A tryptophan in a loop is the most distinctive residue of this site, which otherwise consists largely of β-strands. The target is a cupin type-2 domain-containing protein from unclassified Candidatus Omnitrophota (possibly one domain of it), and the binder is a nanobody. All structures and binding outcomes here were computed by a model, not measured.

Target: MRIYTASYRRTGRLVPKRKRGLRAGSVILRPGTSMPWHSTKEREELIIALAGRVHLDVEDAPGRRRQTVLSEGRCALLPPRTPHAVSNHSRRTARYLYVTGK

Starting nanobody: QVQLVETGGGLVQAGGSLRLSCAASGRTFGYIIIAWFRQAPGTEREFVALITFTGITEYADSVKGRFVISRDNDKNMAYLQMNSLKSEDTAIYYCGAIGPGGVVPMKRAESYKYWGQGTQVTVSS

Predicted structure:
Amino acid sequence: MRIYTASYRRTGRLVPKRKRGLRAGSVILRPGTSMPWHSTKEREELIIALAGRVHLDVEDAPGRRRQTVLSEGRCALLPPRTPHAVSNHSRRTARYLYVTGK
Amino acid sequence: QVQLVETGGGLVQAGGSLRLSCAASGRTFGYIIIAWFRQAPGTEREFVALITFTGITEYADSVKGRFVISRDNDKNMAYLQMNSLKSEDTAIYYCGAIGPGGVVPMKRAESYKYWGQGTQVTVSS
């Protein structure tokens, strides 16, 4: 199959796992949940907010910490080697996609 | 890896105040969610308060308005200021840090992989 289809309305991968190319997935963040601190490593990461509100916490330089709120219609592009966490501190379920590549 | 040590517990009269401290060692303290939980004998650890590395806070309803969590990332410290203490606040207080992995609930003890030894708080009438 040369064309792959997936639904972003299901939690999980949006593309097949492979050694090269894109990685992408859909994440549901119920109220009071967090995707804990981790790094983009050698990949860029695009975070696409689809529903609700999430707090994106990043370290964009050694010791320099930034926070932004992403809601529907907002995206964030994270460079390689960017530590970050995504948390839902609201009372509504949030959803975002991630796409990574190098 | 994070190692945590709580201090500041003790005996205090109802209506009084205490300040708990959580000293952390390890290179990643400034990037993790830190929380205080408490445990009375025969019970599970109960969520008290959390703070993100950028300073967003959440509290259990039972302590809102009385307790204040804070952190100092330069000193690798987190604090719990406890005011207007009540006898039902008597417990061992634990500082915890969320571990790595997938999506977890921030107010559940099982989401926390790193813990201190605990510090006893006793509120007398």

Numbering is sequential along each chain, not an antibody scheme. At the start, CDR1 met target W37, E59 and R65, CDR2 lay over target D57, Q67 and H89, and CDR3 ran along target L29 to P36. Every mutation was in the nanobody, and each trial was compared with the best design so far, the reference.

The first trial was F53→E/G102→W. F53 in CDR2 had packed against target W37, D57 and R65, while G102 in CDR3 grazed target S34 to P36. The pair was predicted to weaken binding greatly. The tryptophan reached target T11, V27 and M35, but the glutamate kept only W37 and sat near D57. Repulsion between the acids may have contributed.

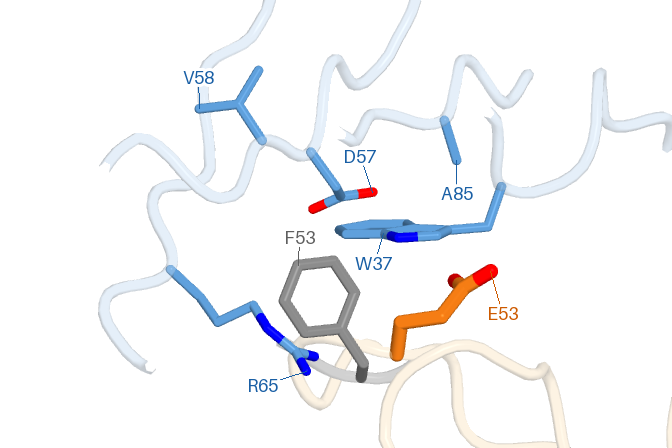
F53→E beside target W37, D57 and R65, with the old side chain gray, the new one orange and target residues blue. Only one of the repeated predictions is pictured each time, with dashes for its possible hydrogen bonds; only those that persist from model to model count as bonds in the text.

Next came Y31→N/T54→K. Y31 in CDR1 had packed against target W37 and E59, hydrogen-bonding to the latter, and T54 in CDR2 had hydrogen-bonded to target D57 and Q67. This design scored far below the reference. The asparagine only brushed target R65, and the lysine rested on Q67 without either hydrogen bond, so either loss could have been responsible.

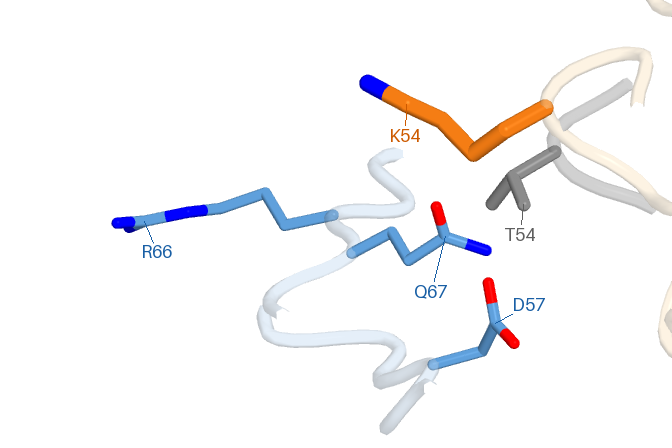
T54→K with target D57, R66 and Q67.

V104→L changed a CDR3 residue whose backbone hydrogen-bonded to that of target S34. The predicted effect was negative. Leucine kept the bond and added target P36, but binder V103 lost target M35, suggesting that the extra bulk displaced its neighbor.

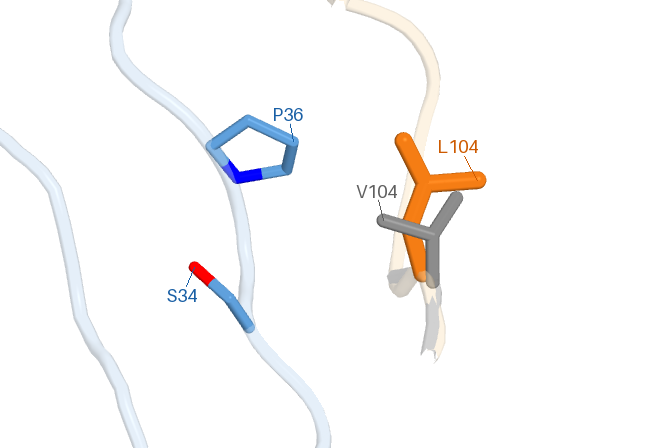
V104→L with target S34 and P36.

Y31→R/I33→V replaced the tyrosine on target W37 and E59, along with a CDR1 isoleucine that skimmed target S34. The result was a much poorer predicted binder. The valine made no lasting contact, and the arginine gave up the tyrosine's packing while approaching target R65, probably an unfavorable meeting of positive charges.

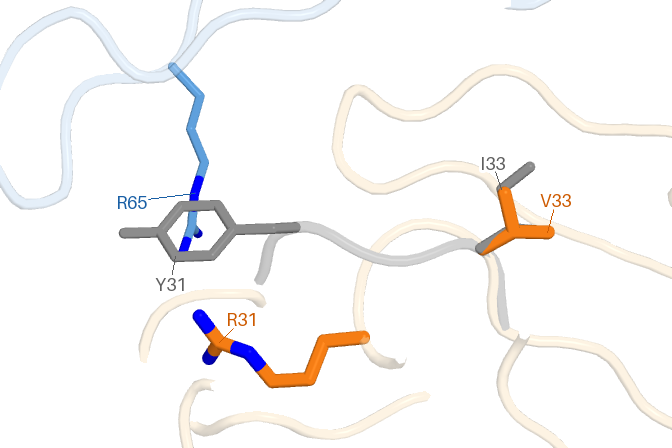
Y31→R/I33→V near target R65, with the old binder overlaid on the new pose.

In Y31→L/V103→Q, the same tyrosine changed together with a CDR3 valine lying on target L29, T33 and M35. Predicted binding stayed about level. Leucine packed against target W37, E59 and P83, apparently standing in for the ring. Glutamine kept the valine's contacts and hydrogen-bonded to target T33 and the backbone of target I28 and R30, without net benefit to the pair.

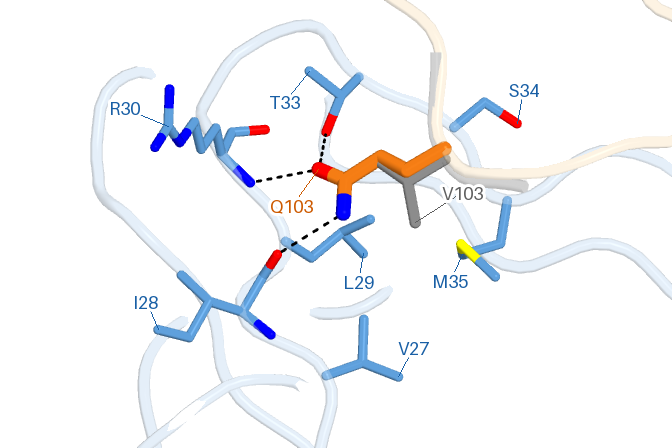
V103→Q with target I28, L29, R30, T33 and M35.

I32→M altered a CDR1 residue that had no consistent contact with the target. It was predicted to strengthen binding and became the reference. Methionine itself only grazed target W37, but binder T28 now packed there, and binder F53 traded W37 for target V58. The benefit may have come indirectly, from how the loops settled.

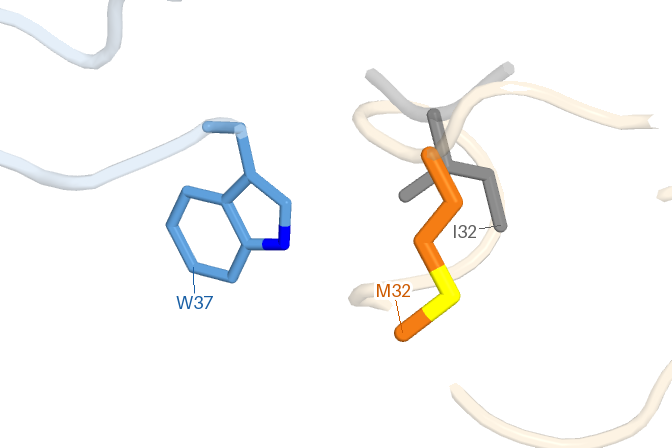
I32→M beside target W37.

M32→A/I56→L shortened that methionine and changed a CDR2 isoleucine resting on target H55, Q67 and H89. By the model, it was about as likely to bind as the reference, which stayed. Alanine still brushed target W37, and leucine kept Q67 and H89. Perhaps removing the β-branched isoleucine at 32 had mattered more than adding methionine.

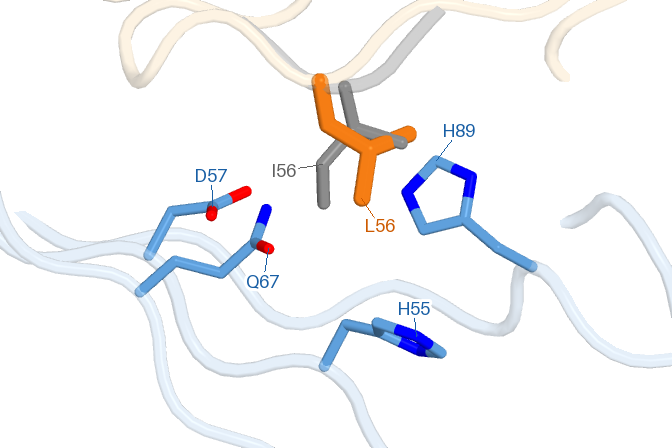
I56→L with target H55, Q67 and H89.

F53→D/T54→R followed. F53 now lay against target D57, V58, R65 and H84, and T54 still bonded to target D57 and Q67. The predicted effect was strongly negative. The model found no reliable placement, so contacts could not explain the result, though an acid near D57 and the loss of the threonine were both plausible causes.

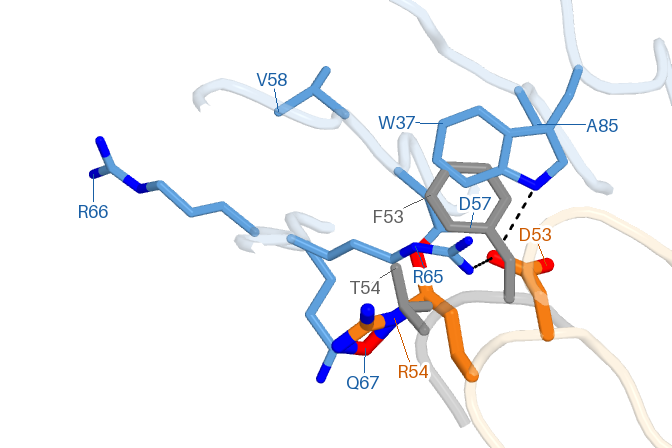
F53→D/T54→R with target D57, V58, R65 and Q67.

G101→Y put a ring on a CDR3 glycine that lightly touched target M35 and P36. It scored below the reference. The tyrosine found no stable partner, and the loop may have needed glycine's flexibility.

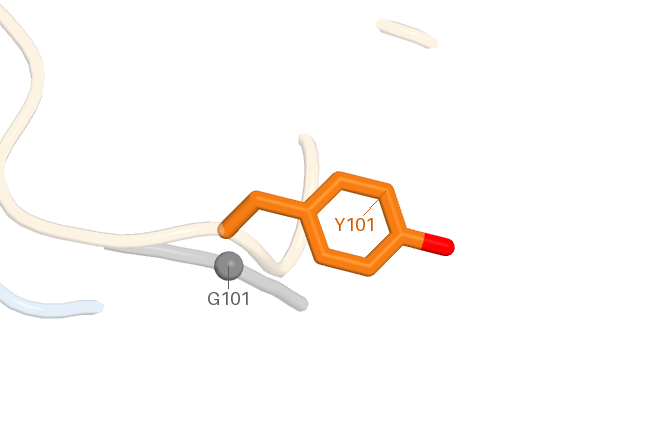
G101→Y, with no target residue near enough to draw.

Y31→L/I98→M changed the tyrosine, by now against target W37, E59, R65 and P83, and a CDR3 isoleucine on target P36. Predicted binding was essentially unchanged. Methionine kept P36, while leucine held W37, E59 and P83. The tyrosine's hydrogen bond to E59 again looked dispensable when hydrophobic packing remained.

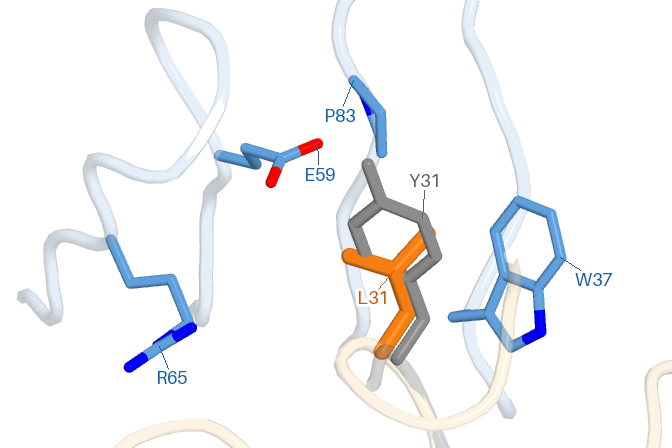
Y31→L with target W37, E59, R65 and P83.

E58→I removed a CDR2 glutamate that packed against and hydrogen-bonded to target H89. The design scored level with the reference. Isoleucine hardly reached the histidine, suggesting that this contact contributed little.

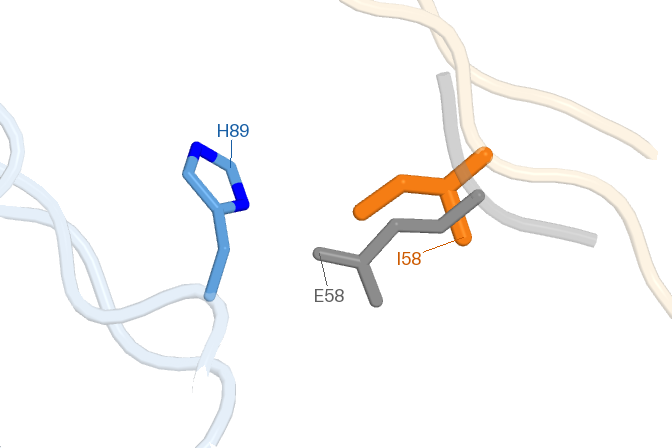
E58→I beside target H89.

F53→M/I56→T replaced the phenylalanine on target D57, V58, R65 and H84 and the isoleucine on target H55, Q67 and H89. This was a better predicted binder, and both mutations were carried forward. Methionine kept the ring's packing partners, threonine hydrogen-bonded to Q67 while staying on H89, and binder T54 gained target R65 and R66. A flexible chain and a small hydroxyl may have seated CDR2 better, but neither was tested alone.

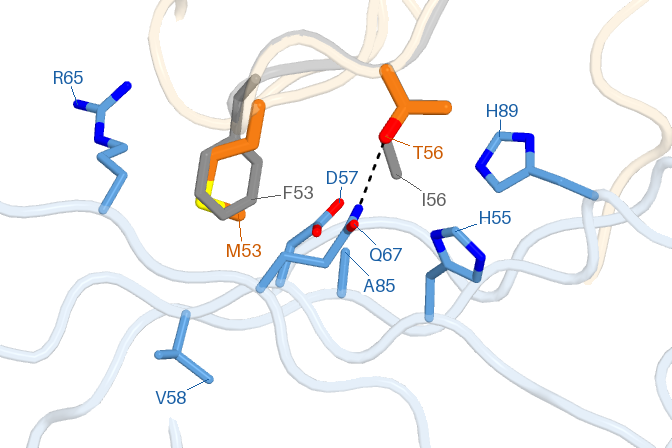
F53→M/I56→T with target D57, V58, R65, Q67 and H89.

T52→K lengthened a CDR2 residue that only skirted target D57 and H89. By the model, it was less likely to bind. Lysine made a salt bridge to D57 and a hydrogen bond to H89, but binder M53 lost target H84, T54 its bond to Q67, and T56 its packing on H89. Disturbing those neighbors probably cost more than the new bonds returned.

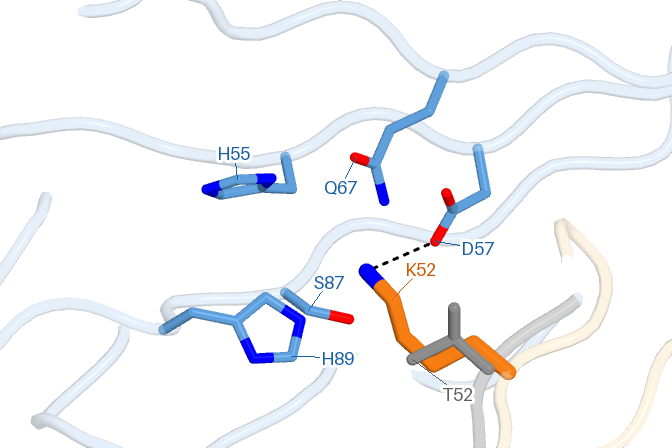
T52→K with target D57, Q67 and H89.

G30→D changed a CDR1 glycine whose backbone hydrogen-bonded to target R65. The mutation was predicted to weaken binding. Aspartate formed a salt bridge with R65, but the backbone bond disappeared and binder M53 lost target H84. The glycine's original geometry seemed worth more than the charge pair.

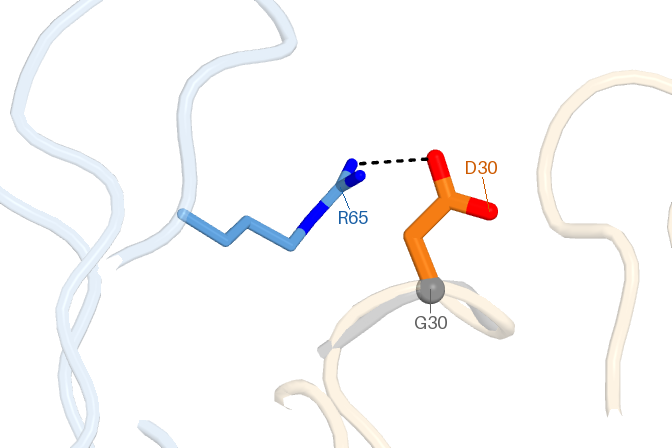
G30→D beside target R65.

E58→Y returned to the glutamate bonded to target H89. The predicted effect was neutral, and the reference stood. Tyrosine kept both the bond and the packing, though a few contacts elsewhere slipped, including binder T54's bond to target Q67. The position again appeared tolerant.

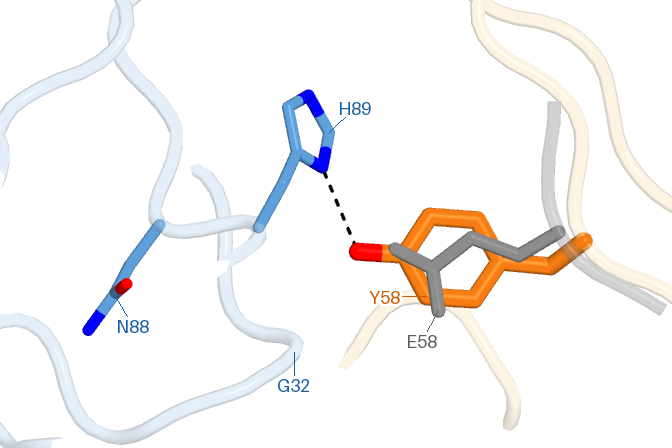
E58→Y with target G32, N88 and H89.

G30→L/Y31→D replaced the glycine bonded to target R65 and the tyrosine spanning target W37, E59, R65 and P83. It scored far below the reference. Leucine kept the backbone bond, and aspartate bonded to W37 and formed a salt bridge with R65. However, packing on E59 and P83 vanished, and binder M53 shifted off target V58 and R65. Losing hydrophobic bulk at 31 was a likely cause, although the leucine could have shared the blame.

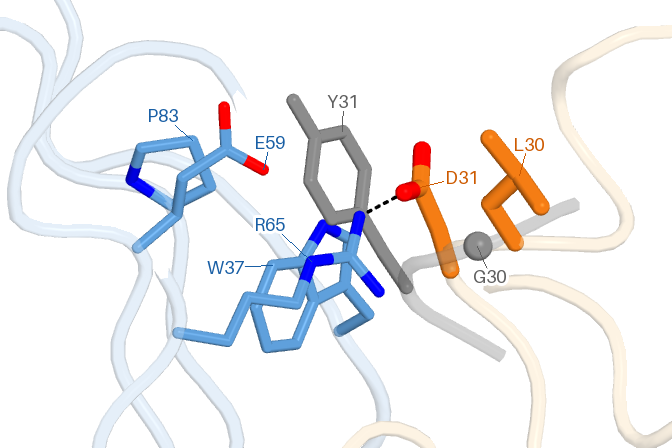
G30→L/Y31→D with target W37, E59, R65 and P83.

T54→R, on its own, changed the threonine that hydrogen-bonded to target D57 and Q67 and packed against R65 and R66. It made a far poorer predicted binder. Arginine kept the packing, but its hydrogen bonds involved only its own backbone or that of target R65, and the Q67 bond was gone. A long cation beside the target's arginines probably fitted badly, consistent with the earlier pairs carrying lysine or arginine here.

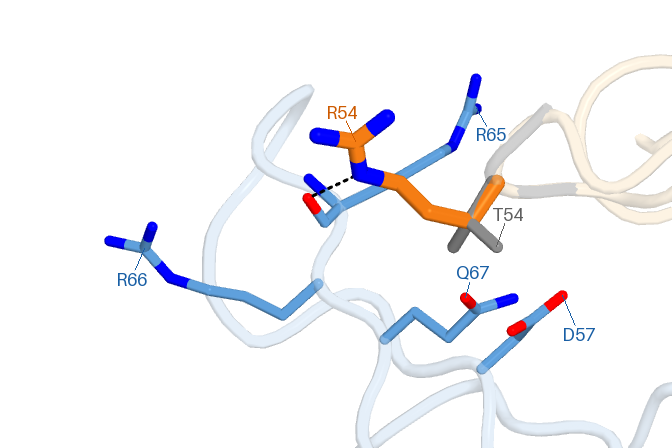
T54→R with target D57, R65, R66 and Q67.

The best design overall carried I32→M/F53→M/I56→T. It scored far above the starting nanobody, with a confidently modelled interface.

Final nanobody: QVQLVETGGGLVQAGGSLRLSCAASGRTFGYMIIAWFRQAPGTEREFVALITMTGTTEYADSVKGRFVISRDNDKNMAYLQMNSLKSEDTAIYYCGAIGPGGVVPMKRAESYKYWGQGTQVTVSS

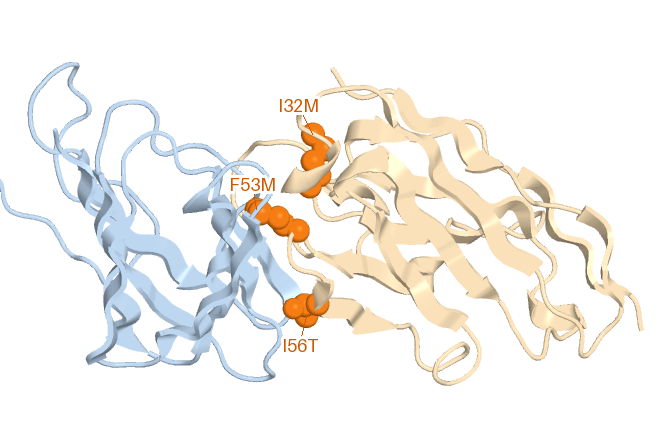
The final complex, with the target pale blue, the nanobody pale orange and side chains that differ from the start as orange spheres.

For this target, the predictions favor a hydrophobic residue at binder 31, tyrosine or leucine, against target W37, E59 and P83. In CDR2 they favor an uncharged packing residue at 53 and threonine at 54 to bond with target D57 and Q67. Methionine at 53 did best, together with threonine at 56. Binder 32 did better as methionine than as isoleucine, with alanine apparently comparable, while 58 accepted varied side chains.

In CDR3, the favored design keeps the backbone bonds from binder V104 and M106 to target S34 and G32, with V103 and I98 covering the target's L29, M35 and P36. The predictions argue against replacing the glycines at binder 30 and 101, enlarging 104, or placing long cations at 52 or 54. Acids at 53 and polar or charged residues at 31 also fared badly, though only in combinations. Every new salt bridge displaced existing contacts and came with weaker predicted binding.